# Editing a nanobody against a DinB family protein

The target is a DinB family protein from Planctomycetota.

Target sequence: MSVSSTSIASIMLPEFDREMACTRKILEKVPADKLEWKANESLHTLGWNANHVAEIVGWTQFIIDEDVFNLAPVDGPAYETPSLSDPAKIIEAFDQNVSLARAALERTSDETMGEMWTMKAGEQTLMTITKGECLRTWVFNHTVHHRGILSVYLRMLGVADATAYG

Starting nanobody, numbered sequentially rather than by an antibody scheme: ELQLVESGGGLVQAGGSLTVSCAASGDTIPLYDLGWSRQAPGKERELVAEIDVILKTNYADTVKGRFTISRDNAKNTLYLQMNSLKPEDTAMYYCAAEPFMDGDGAKHWGQGTQVTVSG

Here is the predicted structure of the unmutated complex.
């Protein structure tokens, strides 16, 4: 009886560990007194961006363990990004999300990664993709994307060493 | 690439109504946050109304109760119904779209449609 020598999770886990460590470095640079700062009036606050970066990884176990996520269920509140007002609490939430996400990645299988996942708003289907593709796009890539935005905002605020890879 | 084309502008008398539309092409809109902004001569562009991917709306105070934003994802189109129009509503009206995933990314803008309210 032969077992596959390579799985999606075995490729993703080293990347996950590296990229979440890089993400934590950026979150550690968020100044507590600048959370309401905006680069301009049409953009989100620094605090929103920091909370968003911290929340994304928290979707991992939900994507693995559930088949449907409804952003605006008929009988419940619409989903909203957390609004923690203390950088230490944002990092604490990020660390908890990373721990839960890592555990989910360790227990998942290639079969699960091939299963479909659906995002809805009320009764409307917004997208349906495989769980593996959802993790790649909406967790891994999405984390790096928003971390990049956050790092630029930090440098605009004079945090010269806000770097993920250096 | 997503492209946006506004239509339906024109001349209308004060107290009248007008619907402007924004047709999207090159991509589909369900995963875009959408909005209308306007710019009067000599003034800065200002947000008029927005509607996100979960249909949550927000309106400028100056248009609340008079304007209604809506989206038809199946037709790839955004609408603005403008009622009880005032001369102060005279402006070039632009639609905008931002990919939901981009967050603070770049917006796609249309070229605008002129609305002129007389009287």
């Amino acid at each position: 009886m032969s077992v596959s020598s390579t799985s999606i999770a075995s490729i993703m886990l080293p990347e996950f560990d590296r990229e979440m460590a890089c993400t934590r470095k950026i979150l550690e640079k968020v100044p507590a007194d600048k959370l309401e700062w905006k680069a301009n009036e049409s953009l989100h606050t620094l605090g929103w961006n920091a909370n968003h970066v911290a929340e994304i990884v928290g979707w991992t176990q939900f994507i693995i363990d559930e088949d449907v996520f409804n952003l605006a269920p008929v009988d419940g509140p619409a989903y909203e990004t957390p609004s923690l007002s203390d950088p230490a609490k944002i990092i604490e939430a990020f660390d908890q999300n990373v721990s839960l996400a890592r555990a989910a990645l360790e227990r998942t299988s290639d079969e699960t990664m091939g299963e479909m996942w659906t995002m809805k708003a009320g009764e409307q289907t917004l997208m349906t993709i495989t769980k593996g593709e959802c993790l790649r796009t909406w967790v891994f890539n999405h984390t790096v994307h928003h971390r990049g935005i956050l790092s630029v905002y930090l440098r605009m605020l004079g945090v010269a060493d806000a770097t993920a890879y250096g | 690439e997503l492209q946006l084309v506004e239509s339906g502008g024109g001349l209308v008398q004060a107290g009248g109504s007008l619907t402007v539309s924004c047709a999207a092409s090159g991509d589909t809109i369900p995963l875009y946050d959408l909005g209308w902004s306007r710019q009067a001569p000599g003034k800065e562009r200002e947000l008029v109304a927005e509607i996100d991917v979960i249909l949550k709306t927000n309106y400028a105070d100056t248009v609340k109760g008079r304007f209604t934003i809506s989206r038809d994802n199946a037709k790839n189109t955004l609408y603005l119904q403008m009622n009880s129009l005032k001369p102060e509503d005279t402006a070039m009206y632009y639609c905008a779209a931002e990919p939901f995933m981009d967050g603070d990314g770049a917006k796609h803008w249309g070229q605008g449609t002129q609305v002129t309210v007389s009287g």

All structures and outcomes here are computed predictions, with nothing measured experimentally.

## Trial 1: methionine 101 to proline, aspartate 104 to asparagine

These two CDR3 edits give a poorer predicted binder than the start, which remains the working design. Pro101 touches target Trp59 and Trp138 but loses methionine's backbone hydrogen bonds to target His142 and His146. Asn104 keeps hydrogen bonds to target Asn49 and Tyr153 but drops those to His44. Either loss could matter.

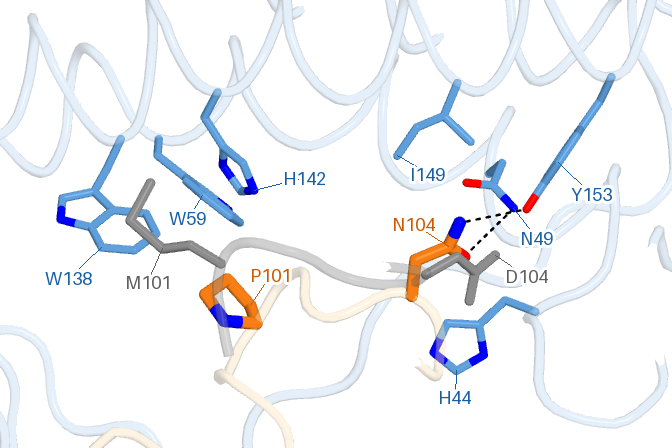
Methionine 101 to proline and aspartate 104 to asparagine (old side chains gray, new orange), with target His44, Trp138 and His142 (blue). Each close-up shows one of several predicted models, with close polar atoms joined by dashes; the discussion ignores those that don't recur across predictions.

## Trial 2: isoleucine 54 to tyrosine, aspartate 102 to glutamine

Predicted affinity falls. In CDR2, the bulkier Tyr54 stays against target Leu71 but trades Ala72 and Ala121 for Tyr79, while binder Leu55 picks up Ala121. In CDR3, Gln102 only grazes target His145 and His146, losing the backbone hydrogen bond to His145.

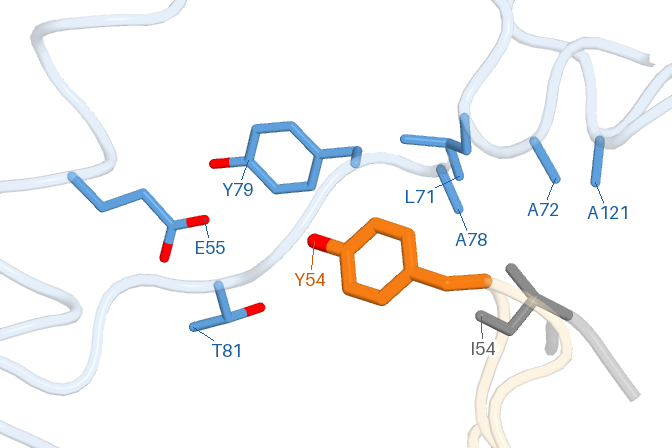
Isoleucine 54 to tyrosine, with target Leu71, Ala72, Tyr79 and Ala121.

## Trial 3: isoleucine 54 to leucine, aspartate 104 to arginine

The pair is expected to hurt. No reliable binding arrangement emerges, so the new contacts are unknown. Asp104 hydrogen-bonds to target His44, Asn49 and Tyr153, a network that a long, positive arginine may not reproduce. Leucine's different branching could also disturb the fit against target Leu71.

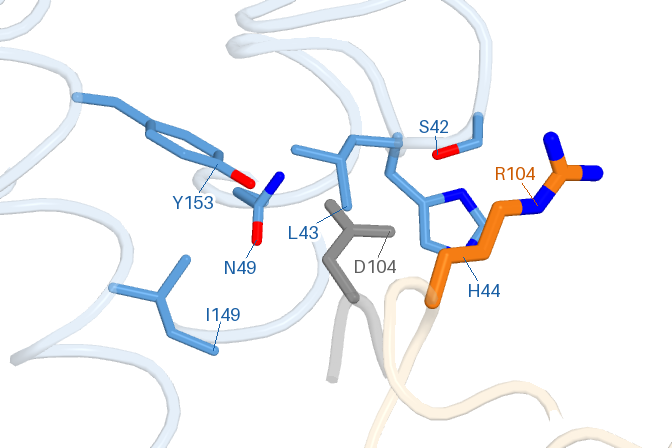
Aspartate 104 to arginine, with target His44, Asn49 and Tyr153.

## Trial 4: aspartate 102 to glycine, aspartate 104 to threonine

Predicted binding is about unchanged, and neither edit is kept. Thr104 replaces aspartate's network with a backbone hydrogen bond to target His44. Gains may compensate: the Gly102 backbone bonds to target His142 as well as His145, and binder Glu98 and Ala106 bond to target His44 and Ser42, respectively.

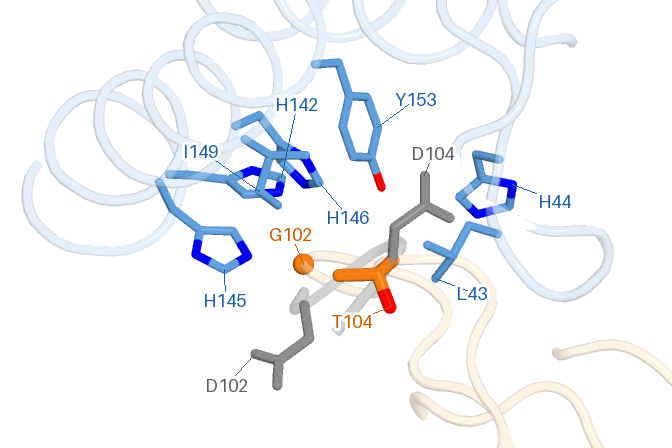
Aspartate 102 to glycine and aspartate 104 to threonine, with target His44, His142 and His145.

## Trial 5: valine 53 to phenylalanine, methionine 101 to lysine

This design comes out far behind in the prediction and cannot be placed confidently on the target. Met101 lies against target Trp138 and His142, where burying a charged lysine is probably costly. In CDR2, Val53 only brushes target Leu71, Ala121 and Leu126, but phenylalanine may still be too large.

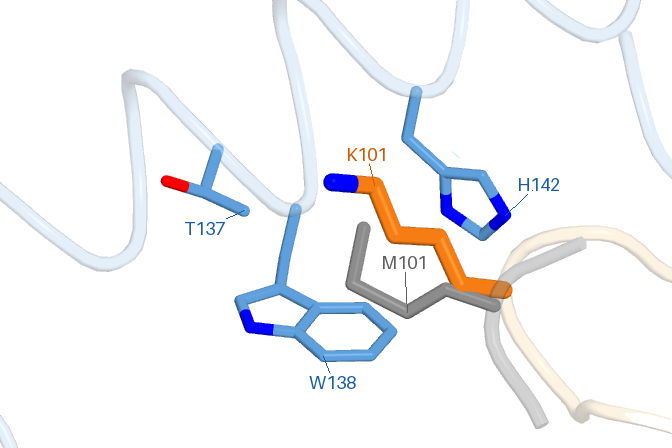
Methionine 101 to lysine, with target Thr137, Trp138 and His142.

## Trial 6: proline 99 to phenylalanine, aspartate 102 to serine

These CDR3 edits give a better predicted binder, and both enter the working design. Pro99 has no consistent contact, whereas Phe99 rests against target Trp138. The backbone hydrogen bond from position 102 shifts from target His145 to His146. Binder Phe100 gains target Met119 and Met127, although Ile54 loses target Ala121. The added nonpolar packing plausibly helps.

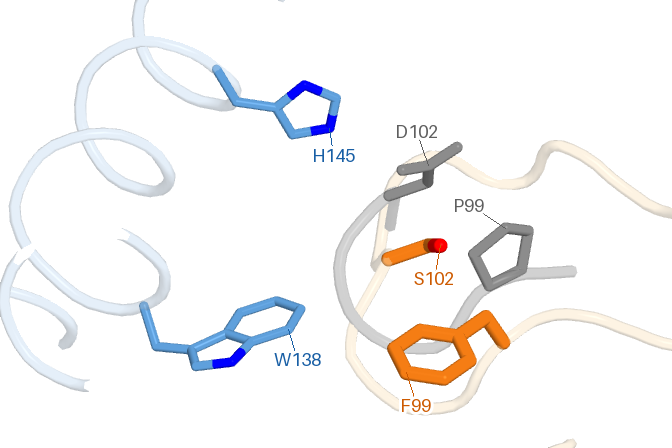
Proline 99 to phenylalanine and aspartate 102 to serine, with target Trp138 and His145.

## Trial 7: serine 102 to leucine, aspartate 104 to histidine

Predicted affinity falls sharply, and the complex is too uncertain to interpret. In the working design, the Ser102 backbone bonds to target His146, and Asp104 now lies against target His145. Larger side chains may crowd these helical histidines.

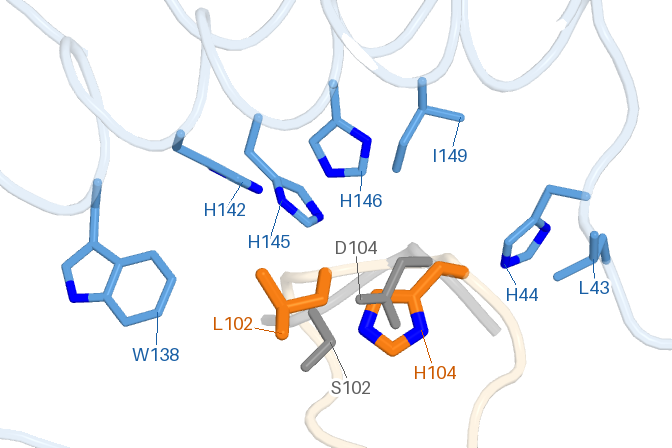
Serine 102 to leucine and aspartate 104 to histidine, with target His142, His145 and His146.

## Trial 8: serine 102 to aspartate, glycine 103 to lysine

The prediction comes out about level, so the working design stands. Asp102 bonds to target His145 instead of His146. Lys103 lies against target His44 and Trp48, which glycine hardly reaches, and binder Asp104 regains its hydrogen bonds to His44. The extra contacts bring no clear predicted benefit.

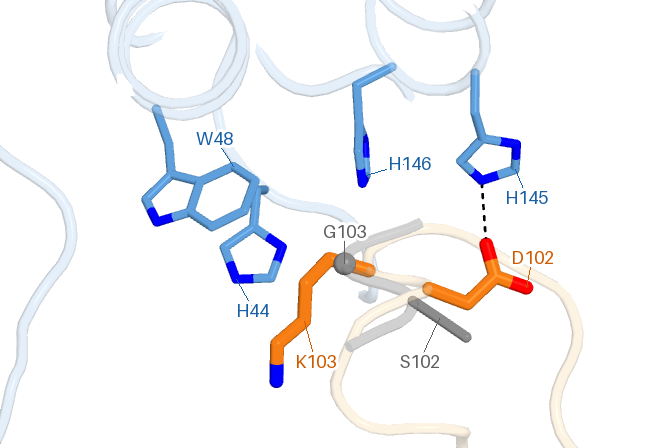
Serine 102 to aspartate and glycine 103 to lysine, with target His44, Trp48 and His145.

## Trial 9: serine 102 to aspartate, aspartate 104 to glutamate

Together these are predicted to impair binding. Asp102 again trades target His146 for His145, while the longer Glu104 leaves His145 and hydrogen-bonds to target His44 and Tyr153. Binder Phe100 loses target Met127, which may outweigh the new polar contacts.

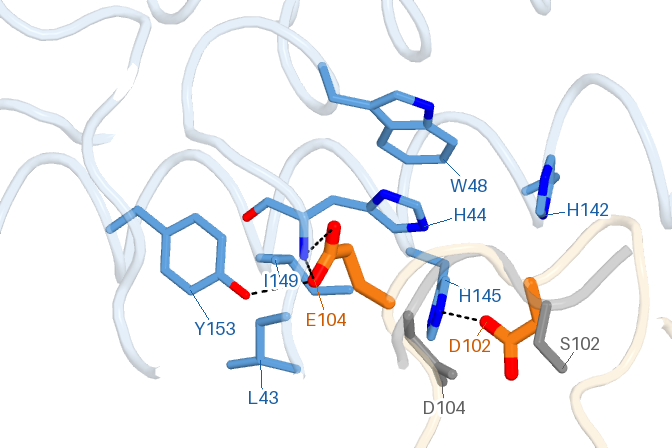
Serine 102 to aspartate and aspartate 104 to glutamate, with target His44, His145 and Tyr153.

## Trial 10: methionine 101 to isoleucine, alanine 106 to tyrosine

Predicted affinity rises, and both CDR3 edits are carried forward. Ile101 preserves methionine's packing against target Trp59 and Trp138 and its backbone bond to His142. Tyr106 adds a backbone hydrogen bond with target Ser42, where alanine has no lasting contact. Binder Pro30, Val53 and Ile54 gain target Gln124, Leu126 and Ala121, respectively, suggesting a closer fit overall.

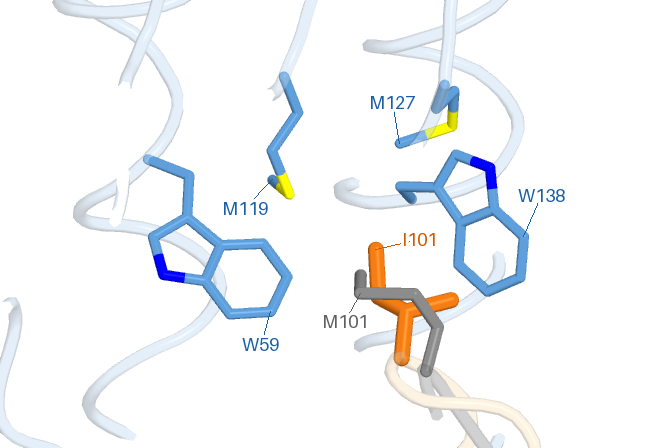
Methionine 101 to isoleucine, with target Trp59, Met119, Met127 and Trp138.

## Trial 11: isoleucine 101 to methionine, tyrosine 106 to glycine

The result is a poorer predicted binder. Met101 adds packing against target His142 and a backbone bond to His146, but Gly106 loses target Ser42. The contacts just gained by binder Pro30, Val53 and Ile54 also disappear. Both replacements are more flexible and may loosen the loop.

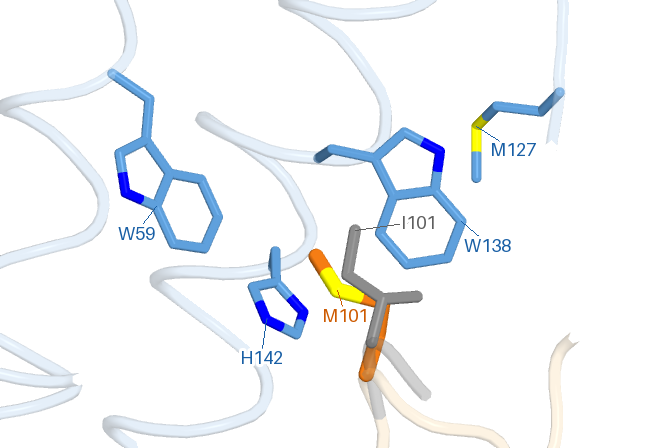
Isoleucine 101 to methionine, with target Trp59, Trp138 and His142.

## Trial 12: phenylalanine 99 to tryptophan, tyrosine 106 to threonine

These edits are expected to hurt badly, and they yield no trustworthy placement. Phe99 has no persistent target contact in the current working design, and Tyr106 bonds to target Ser42 through its backbone. The contacts therefore do not explain the loss, though the shape of CDR3 may change.

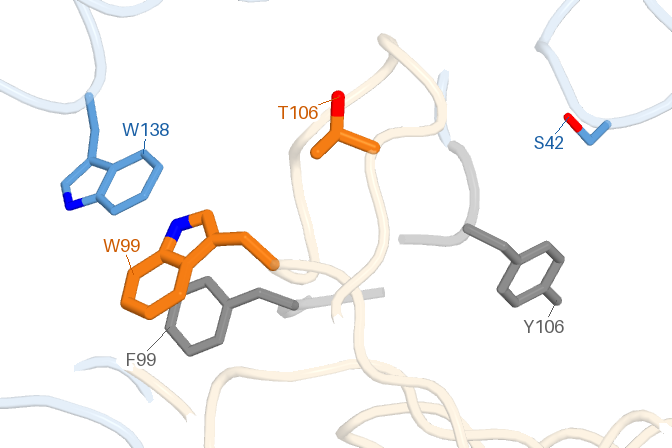
Phenylalanine 99 to tryptophan and tyrosine 106 to threonine, with target Ser42 and Trp138.

## Trial 13: valine 53 to leucine, glycine 103 to asparagine

This is a much poorer predicted binder, with no dependable model of the complex. Val53 sits against target Leu126, and Gly103 skims target His44, Trp48 and His146. Leucine may fit badly, or asparagine may distort CDR3. Size alone is an unlikely explanation at 103, since lysine is tolerated in trial 8.

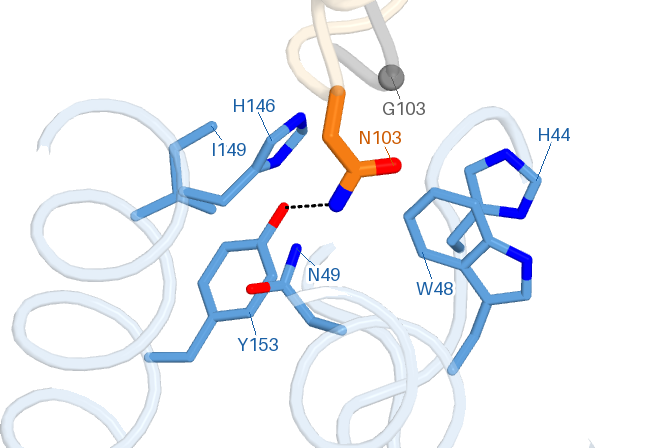
Glycine 103 to asparagine, with target His44, Trp48 and His146.

## Trial 14: proline 30 to valine, isoleucine 101 to proline

The pair comes out behind in the prediction. In CDR1, Val30 keeps target Gln124 and adds Leu126. Pro101 retains target Trp138 and the His142 bond but loses Trp59. Binder Phe100 leaves target Leu126 and Met127 for Leu71. These packing losses may outweigh a new bond from binder Glu98 to target His44.

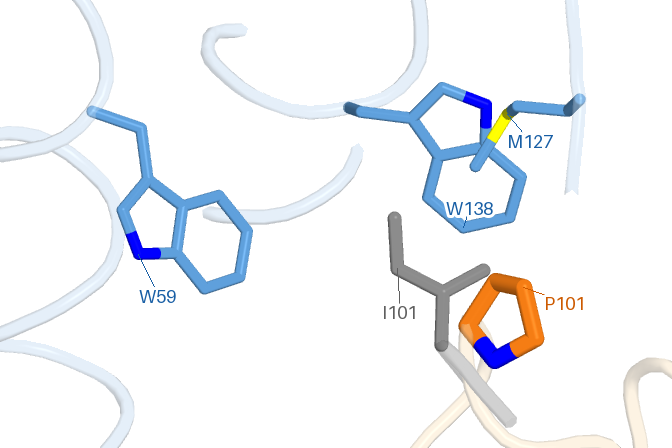
Isoleucine 101 to proline, with target Trp59, Met127 and Trp138.

## Trial 15: aspartate 33 to asparagine, lysine 107 to aspartate

The edits are predicted to improve binding, and both join the working design. Neither position, in CDR1 and CDR3 respectively, touches the target consistently before or after. Binder Glu98 gains a hydrogen bond to target His44, while Asp104 stops packing against target His145. The effect appears indirect, perhaps through altered charge shaping the loops.

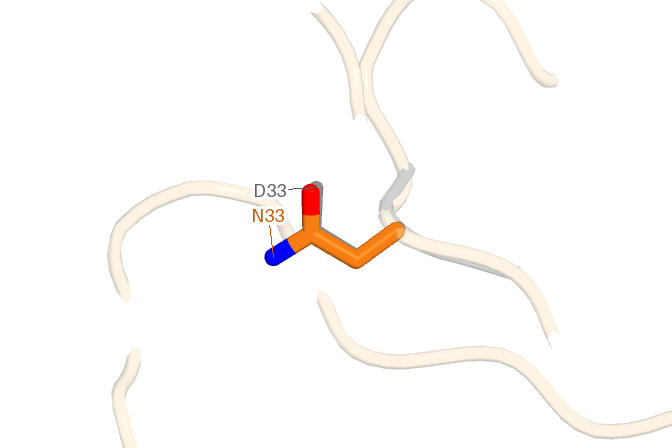
Aspartate 33 to asparagine, with no target residue near enough to draw.

## Trial 16: isoleucine 54 to aspartate, glycine 105 to alanine

Predicted affinity falls steeply. Asp54 keeps target Ala72 but loses Leu71 and Ala121, consistent with a charge being unsuited to this nonpolar patch. In CDR3, Ala105 presses against target Leu43 and His44, where glycine has only glancing contact. Binder Glu98 and Tyr106 lose their bonds to target His44 and Ser42, so either edit could be responsible.

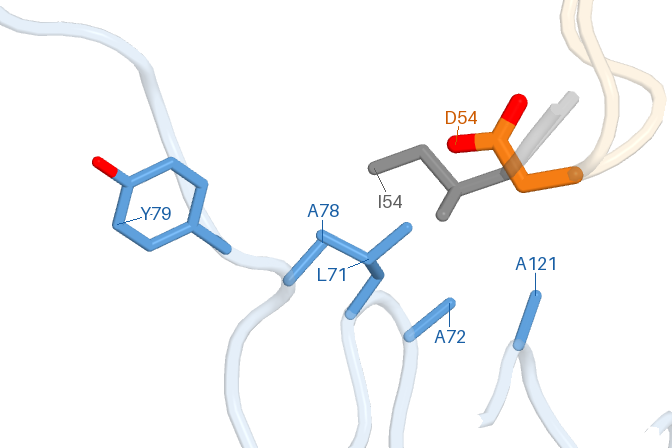
Isoleucine 54 to aspartate, with target Leu71, Ala72 and Ala121.

## The final design

The best design is that of trial 15, carrying Asn33, Phe99, Ile101, Ser102, Tyr106 and Asp107. It is a far better predicted binder than the start, with a confidently modelled interface.

Final sequence: ELQLVESGGGLVQAGGSLTVSCAASGDTIPLYNLGWSRQAPGKERELVAEIDVILKTNYADTVKGRFTISRDNAKNTLYLQMNSLKPEDTAMYYCAAEFFISGDGYDHWGQGTQVTVSG

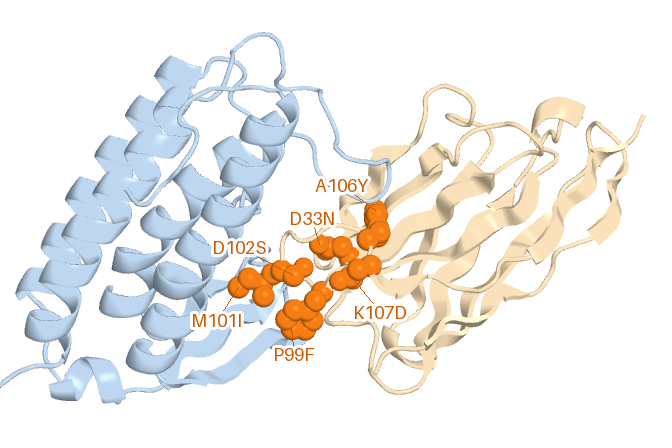
The final complex, with the target pale blue, the binder pale orange and the changed side chains as orange spheres.

## What this target wants

The predictions favor a hydrophobic center in CDR3: Phe99 against target Trp138, Phe100 against target Met119, Leu126 and Met127, and Ile101 against target Trp59 and Trp138. Nonpolar CDR1 and CDR2 residues extend the interface, with Pro30 on target Gln124, Leu31 and Val53 on target Leu126, and Ile54 on target Leu71, Ala72 and Ala121.

They also favor hydrogen bonds to the target's histidines. Acidic binder residues Glu98 and Asp104 bond to His44 and His145, and the backbones of Ile101 and the small Ser102 bond to His142 and His146. The Tyr106 backbone pairs with target Ser42.

Disfavored binder changes include larger residues at 53, aspartate or tyrosine at 54, proline or lysine at 101, and bulkier side chains at 102 or 104. Every trial pairs two edits, so these preferences for single positions remain inferences.